Student: The target is a PRC-barrel domain-containing protein from Actinomycetes.

Target sequence: MNEQAQVPQVPLVKLGDTDLVLADPSDDIRGRTVVDAAGEKVGKVDGLFLDHDEAKVRLLEVVDGGFLGLGKESRLIPVELVRSVDDDQVVIDRDQQTVIGAPGYDPELTDAPDYFDNLYDYYEVGPFWAPGAMYRRPPYHP

Starting minibinder: MKRREFLLDEYLWTVMSPEELDELIAEANREYGMNIVYDEDGGYTDEQREALLEAYYRRLRRR

Predicted complex (target, then binder):
């Protein structure tokens, strides 16, 4: 009884677990500190999760280093929430408390098919895997 | 370094094998008269990135 998951099985893998590279090395923000718009630290980018089928990075894996009390859980943050980057920081479009309250990610425990649907619903971001959904560019301006 | 906003295009957040990237760079260099060399620390100039995007888009259209 696996044919009707409300979340399609999307093969997400961590970039560091593959032989793949970012086509533009400027997109490699691993190691940067994540802050909210008020400058409050959320954590550091520990990894990038990619949609292997479309060859795209979809999520930041953010670890807090223990200062937010998240235990061994990380937080996955959809790339749609990234507003800006510089050499030191990544600024996201949600506050620290919103990230703390998000569904946590633990690769040993979080294989539930509902996790990613809950995550994208929580952040109110359109899921990239939704049946019938079309990939659309967000309105960015150069 | 200045703040960079992400431009949403078909190349943003794209991953590929090193072999595929080498082939894309060679195609862009050949088709657009560029001398692109991959530099994991330096990135691409705007002109180089535009050429890579065009080569990548041509590849997508052929499929």
């Amino acid at each position: 009884m696996n044919e009707q998951a409300q979340v399609p099985q999307v093969p997400l893998v961590k970039l560091g677990d593959t032989d793949l590279v970012l086509a533009d090395p400027s997109d490699d923000i691993r190691g940067r500190t994540v802050v909210d718009a008020a400058g409050e630290k959320v954590g550091k980018v520990d990894g990038l999760f990619l949609d292997h089928d479309e060859a795209k990075v979809r999520l930041l894996e953010v670890v807090d280093g223990g200062f937010l009390g998240l235990g061994k859980e990380s937080r996955l943050i959809p790339v749609e929430l990234v507003r800006s980057v510089d050499d030191d920081q990544v600024v996201i479009d949600r506050d620290q408390q919103t990230v703390i309250g998000a569904p946590g990610y633990d690769p040993e425990l979080t294989d539930a098919p509902d996790y990613f649907d809950n995550l994208y619903d929580y952040y109110e971001v359109g899921p990239f895997w939704a049946p019938g959904a079309m990939y659309r560019r967000p309105p960015y301006h150069p | 370094m200045k703040r960079r906003e992400f431009l949403l295009d078909e190349y943003l957040w794209t991953v590929m094998s090193p072999e595929e990237l080498d082939e894309l760079i060679a195609e862009a260099n050949r088709e657009y008269g560029m001398n692109i060399v991959y530099d994991e620390d330096g990135g691409y100039t705007d002109e180089q990135r535009e050429a890579l995007l065009e080569a990548y888009y041509r590849r997508l259209r052929r499929r």

Tutor: All structures and outcomes here are computed predictions about the binding interface, not measurements.

Student: Does the first candidate, Y11G, retain, exceed or fall short of the starting design's binding?

Tutor: It is predicted to fall short. Binder Y11 lies against target A23 and D24 and hydrogen-bonds to the A23 backbone. Glycine keeps none of this, and binder W13, T14 and M16 lose contacts too, suggesting that the ring supports the surrounding loop.

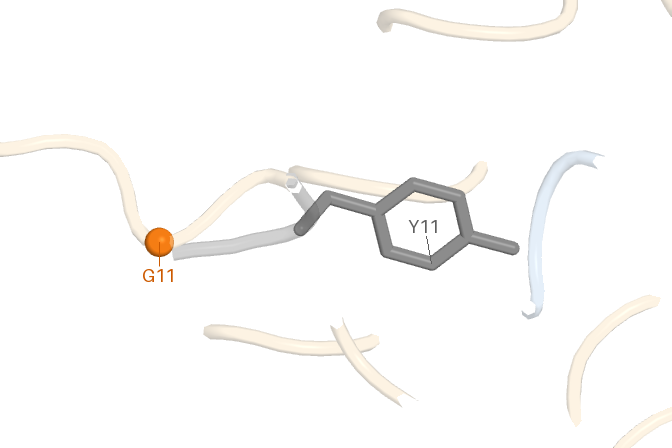
Y11G, with the old binder laid onto the new pose, shows the old side chain in gray and the new in orange; target residues, otherwise blue, are too distant to draw. Dashes in these pictures mark polar contacts in a single prediction; the discussion ignores those that don't recur across predictions.

Student: What is the expected outcome of F6R, L12G and V15P together?

Tutor: Binding is likely much impaired, with no reliable pose. Binder F6 normally touches target V82 and V85, while binder V15 nestles among target L20, V21, L22, L50 and A55. Charge or proline could disturb these hydrophobic patches, but the swaps cannot be separated.

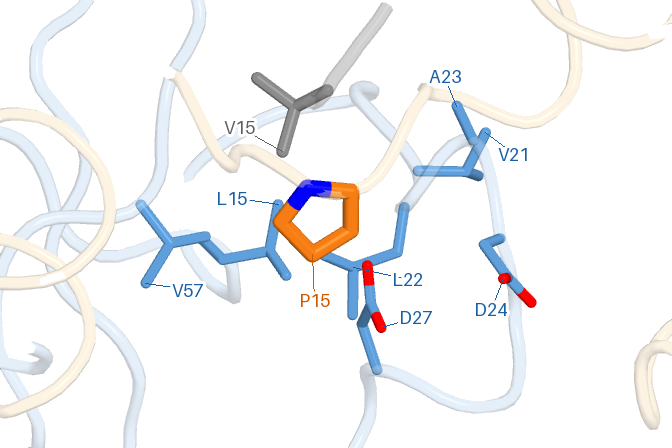
V15P is laid onto the earlier pose, near target V21, L22, A23 and V57.

Student: How does M16D compare with the current lead?

Tutor: It probably underperforms by far, and its placement is uncertain. Binder M16 pairs its backbone with target V21 and rests against target A23. Aspartate may be costly there because its charge prefers water to a nonpolar neighbor.

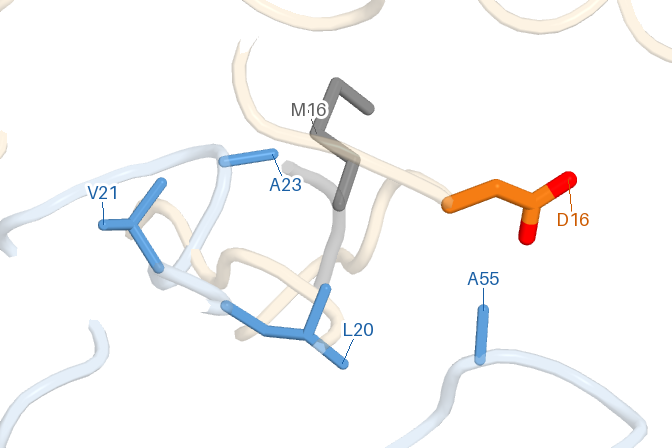
M16D is laid onto the earlier pose, beside target L20, V21, A23 and A55.

Student: Would R4Y, F6L and L21F help the binder engage?

Tutor: No, they should hinder it severely, and no dependable pose emerges. Binder R4 gives up the charge that pairs with target D27. The other swaps reshape side chains facing target V82, V85 and A23, so any of them could contribute.

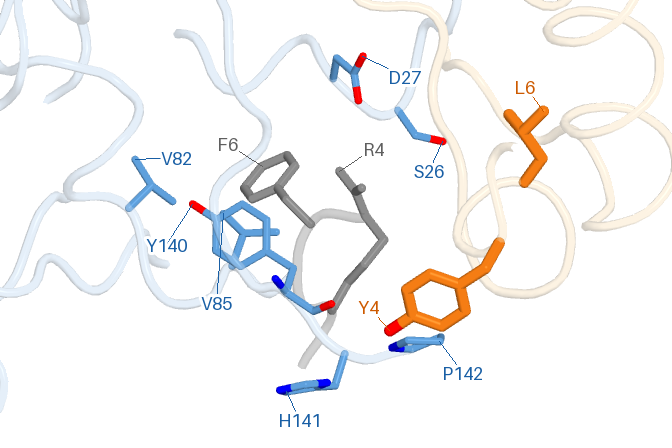
R4Y and F6L are laid onto the earlier pose, near target D27, V82 and V85.

Student: Does M1R with T14V retain the current lead's binding?

Tutor: It is predicted to, and the lead stays unchanged. Binder R1 gains a backbone hydrogen bond with target D87. Binder V14 keeps its backbone pairing with target A23 but lacks the hydroxyl that bonded to target K56. With other contacts shifting too, gains and losses may cancel.

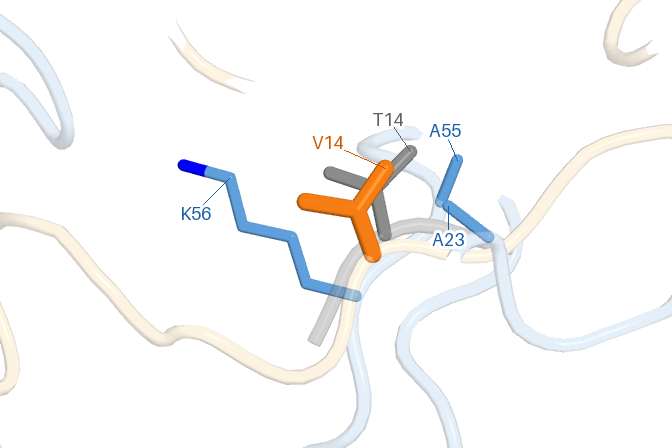
T14V is shown with target A23, A55 and K56.

Student: What should I expect from R4M, Y11F and V15R?

Tutor: Likely a large loss of binding, with no trustworthy pose. Putting arginine into the hydrophobic site around target L20, L22 and L50 is a plausible cause, though the candidate also removes binder R4's charge and Y11's hydroxyl.

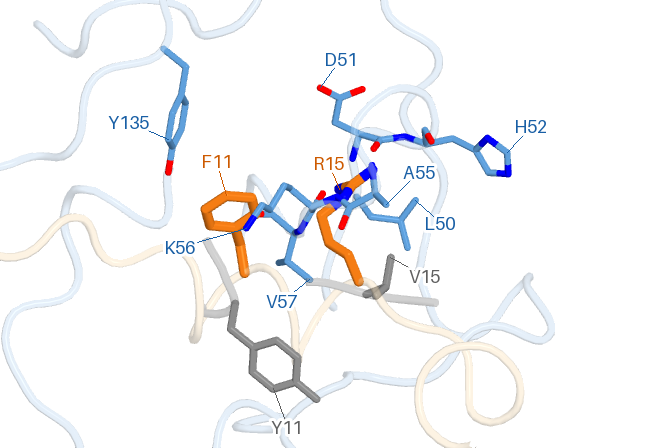
V15R and Y11F are laid onto the earlier pose, near target L50, A55, K56 and V57.

Student: How do L7N and E10Y affect the binder?

Tutor: It probably does far worse than the current lead and cannot be placed confidently. Binder L7 only grazes target H141, and binder E10 makes a backbone hydrogen bond with target K56. Those contacts do not explain so large a drop.

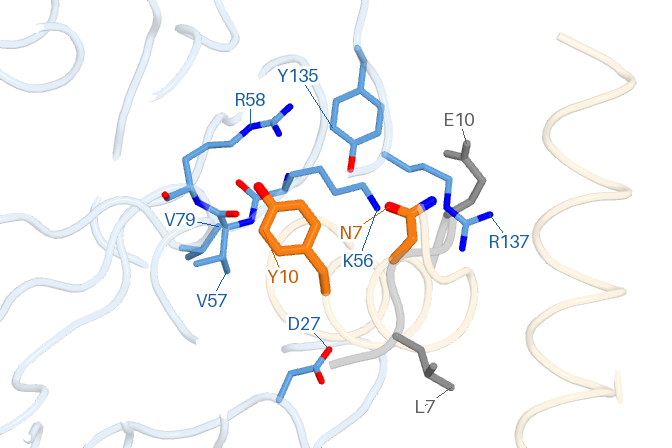
E10Y and L7N are laid onto the earlier pose, near target K56, V57 and R58.

Student: Would you expect F6Y with L12S to help?

Tutor: Yes, it should, and this becomes the current lead. Binder Y6 still touches target V82 and V85, adding a hydrogen bond to target D27 and backbone pairing with target R83. Binder S12 preserves the backbone bond to target K56. The contacts point toward tyrosine, though neither swap is tested alone.

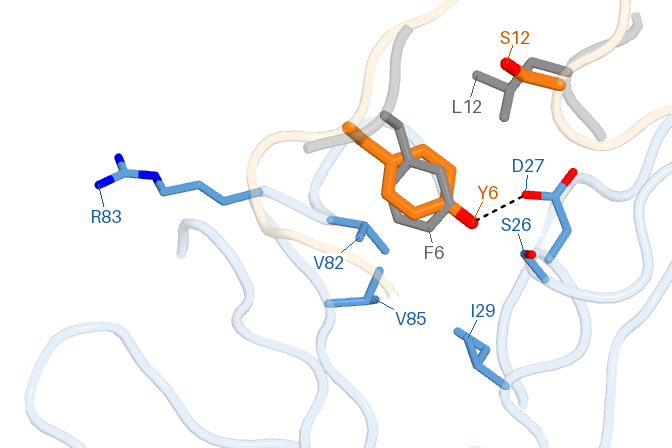
F6Y and L12S are shown with target D27, V82, R83 and V85.

Student: Do K2N, R4H and S17M exceed that lead, match it or fall short?

Tutor: They fall short in the prediction. Binder M17 reaches target L20, but binder N2 and H4 find no lasting contact. The pose shifts, and binder Y6 loses its hold on target D27, V82 and R83, which may outweigh the gain.

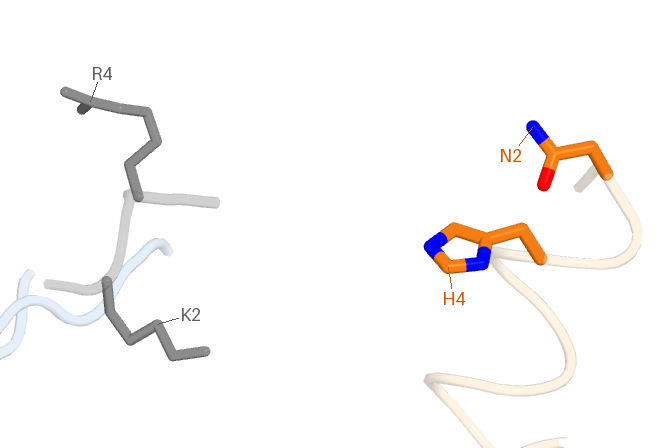
R4H and K2N are shown with the old binder laid onto the new pose and no target residue near enough to draw.

Student: What is the expected result of Y11F alone?

Tutor: Likely improved binding, so it is carried forward. The ring still lies against target A23 and D24, although the hydrogen bond to A23 is gone. Together with the glycine result, this suggests that the ring matters and the hydroxyl may not repay the cost of leaving water.

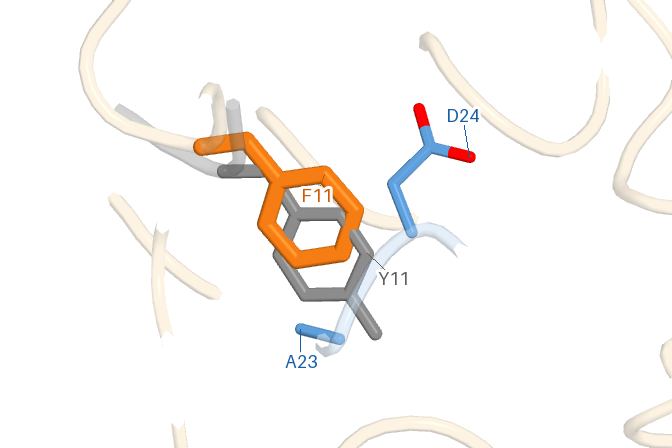
Y11F is shown with target A23 and D24.

Student: How does W13L with S17E compare?

Tutor: It probably matches the current lead, which stays. Binder L13 keeps the backbone pairing with target V57 and contact with V57 and V79, but loses target D27 and I29. Binder E17 meets target L20, and the pose shifts. A smaller hydrophobic residue seems tolerable at position 13 in this combination.

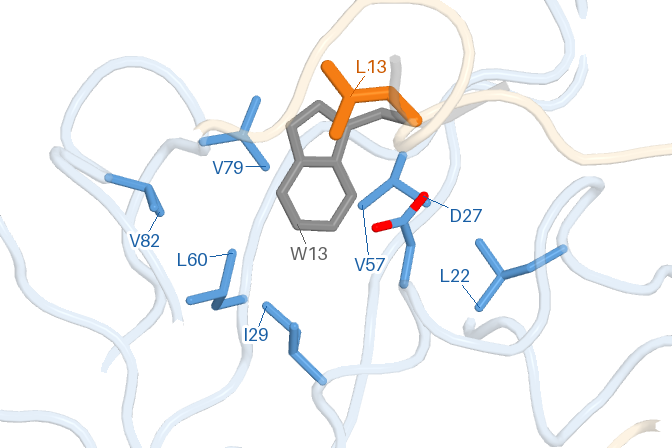
W13L is shown with target D27, I29, V57 and V79.

Student: Would Y6R, V15P and Y38F improve engagement?

Tutor: No, they should hinder it greatly. Binder P15, lacking an amide hydrogen, loses the backbone bond with target A55, and also contact with target V21 and L22. Binder R6 trades hydrophobic packing for salt bridges to target D24 and D27, while binder F38 still touches target P25. Proline is a plausible culprit, but is not isolated.

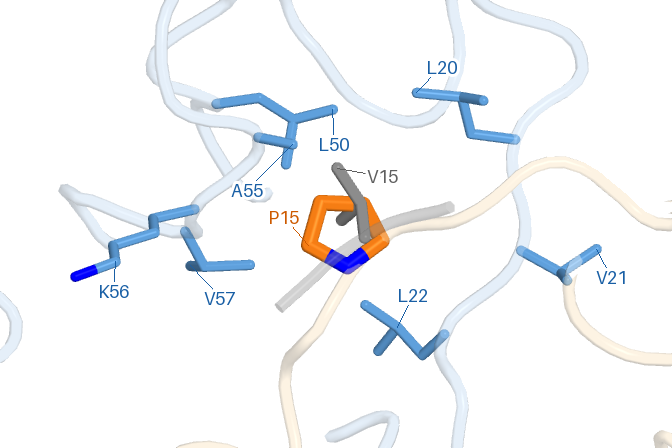
V15P is shown with target L20, V21, L22, L50 and A55.

Student: Where do L8W, S17M and Y44V leave binding?

Tutor: Predicted binding falls short of the current lead. Binder W8 touches target V79 and E80, and binder M17 touches target D19 and L20. However, binder V44 loses tyrosine's contacts with target A23, D24 and P25, perhaps because valine is too short to reach.

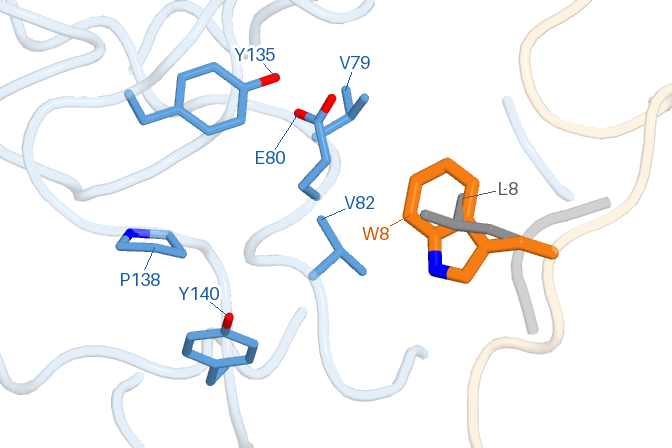
L8W is shown with target V79, E80, V82 and Y140.

Student: What is the outlook for Y6R with L8P?

Tutor: Binding is likely impaired. Binder R6 again forms salt bridges with target D24 and D27, while binder position 8 moves from target E80 and Y140 to V82. Binder R4, S12 and W13 lose backbone hydrogen bonds, and the new charge pairs apparently cannot offset the disturbed loop.

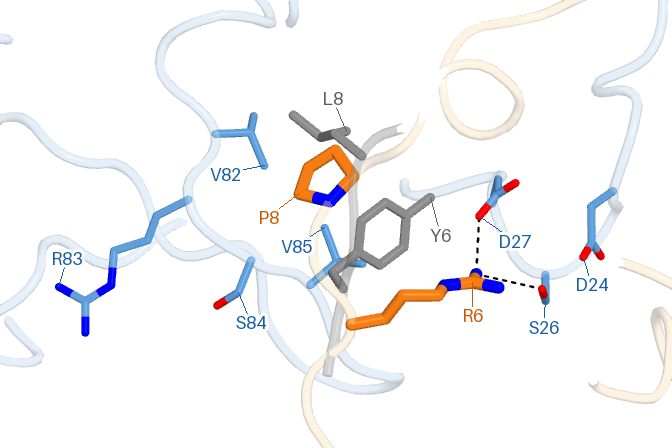
Y6R and L8P are shown near target D24, D27, V82 and V85, with the old binder laid onto the new pose.

Student: How does a candidate with T14V, Q48E and Y57R fare?

Tutor: It probably outperforms the current lead and replaces it. Binder V14 keeps its backbone pairing with target A23 and lies against target K56 instead of hydrogen-bonding to it. Binder R4 gains a bond to the target S26 backbone. Positions 48 and 57, in the binder's second helix, make no stable target contact before or after, so the source of the gain is unclear.

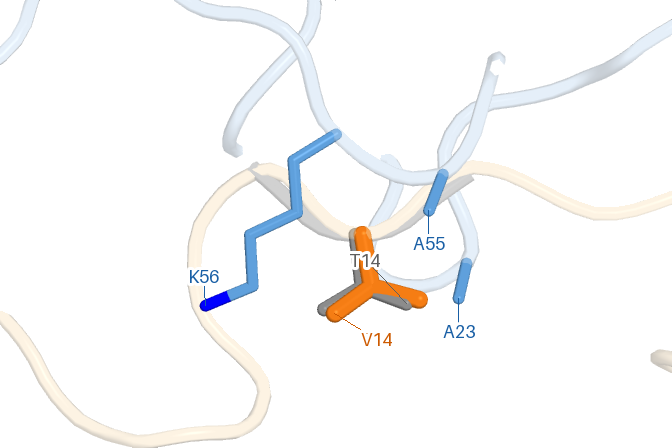
T14V is shown beside target A23, A55 and K56.

Student: Would E5K with S17E help?

Tutor: No, it should hinder engagement severely, leaving no reliable pose. Binder E5 only brushes target R83 and S84, as binder S17 does target L20. Lysine might be repelled by target R83, but such light contacts cannot settle the cause.

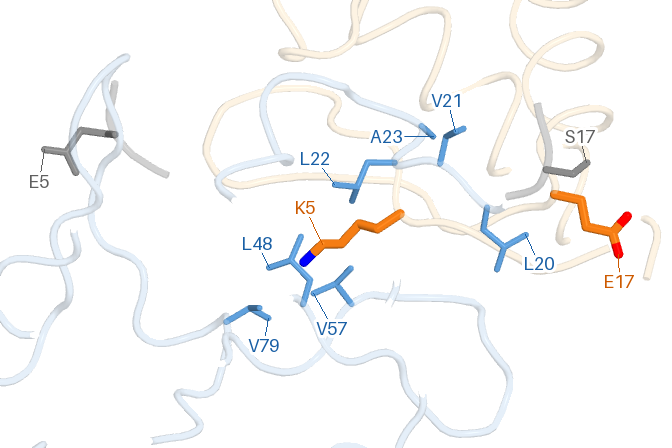
E5K and S17E are laid onto the earlier pose, with target L20, V21, L22 and A23.

Student: Does S17E alone retain the current lead's binding?

Tutor: It is predicted to retain it, and is not adopted. Binder E17 rests against target L20 without evident benefit. This implicates E5K, alone or in combination, in the previous drop.

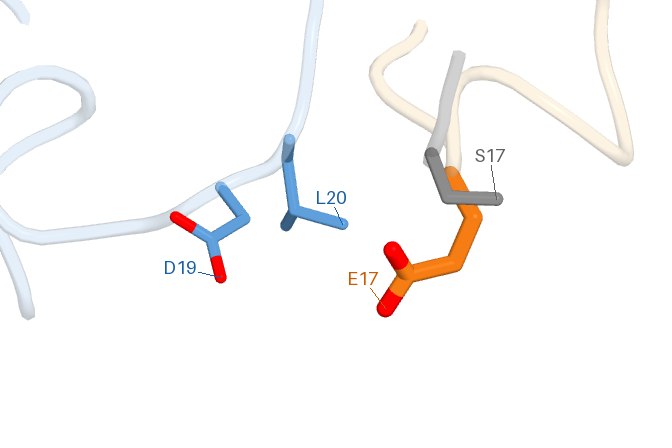
S17E is shown with target D19 and L20.

Student: What do you expect from E5H with V14T?

Tutor: Likely comparable binding, so the lead stands. Binder H5 only grazes target R83, and binder T14 regains its hydrogen bond to target K56. Threonine and valine both seem acceptable, which cautions against crediting the earlier gain to T14V alone.

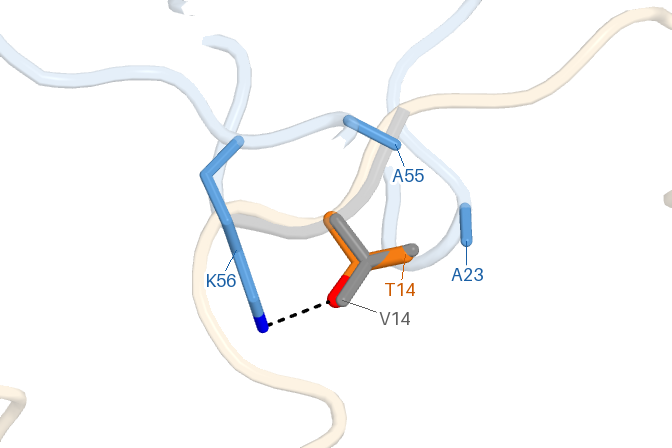
V14T is shown with target A23, A55 and K56.

Student: Which design is best overall?

Tutor: The one carrying F6Y, Y11F, L12S, T14V, Q48E and Y57R. It is predicted to bind far better than the start, with a confidently modelled interface.

Final sequence: MKRREYLLDEFSWVVMSPEELDELIAEANREYGMNIVYDEDGGYTDEEREALLEAYRRRLRRR

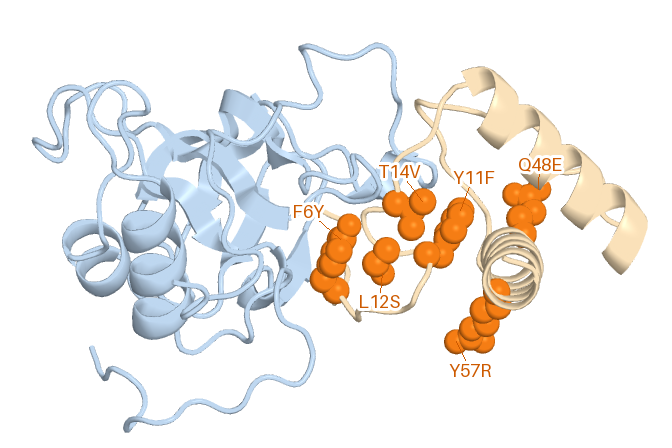
The final complex shows the target in pale blue and the binder in pale orange, with side chains changed from the start as orange spheres.

Student: What does this target want from a binder?

Tutor: The predictions favor an extended loop whose backbone, at binder positions 13 to 16, pairs with target V57, A23, A55 and V21. They favor keeping valine at 15, in the patch around target L20, L22 and L50, and methionine at 16. Position 13 seems to accept tryptophan or leucine, and 14 threonine or valine.

Aromatic residues are favored around that loop: tyrosine at binder 6 for target D27, V82 and V85, phenylalanine at 11 for target A23 and D24, and tyrosine at 44 for target A23 to P25.

The clearest swaps to avoid are glycine at 11 and aspartate at 16. Combined swaps also argue against proline or arginine at 15, lysine at 5, and arginine at 6, even when it adds salt bridges.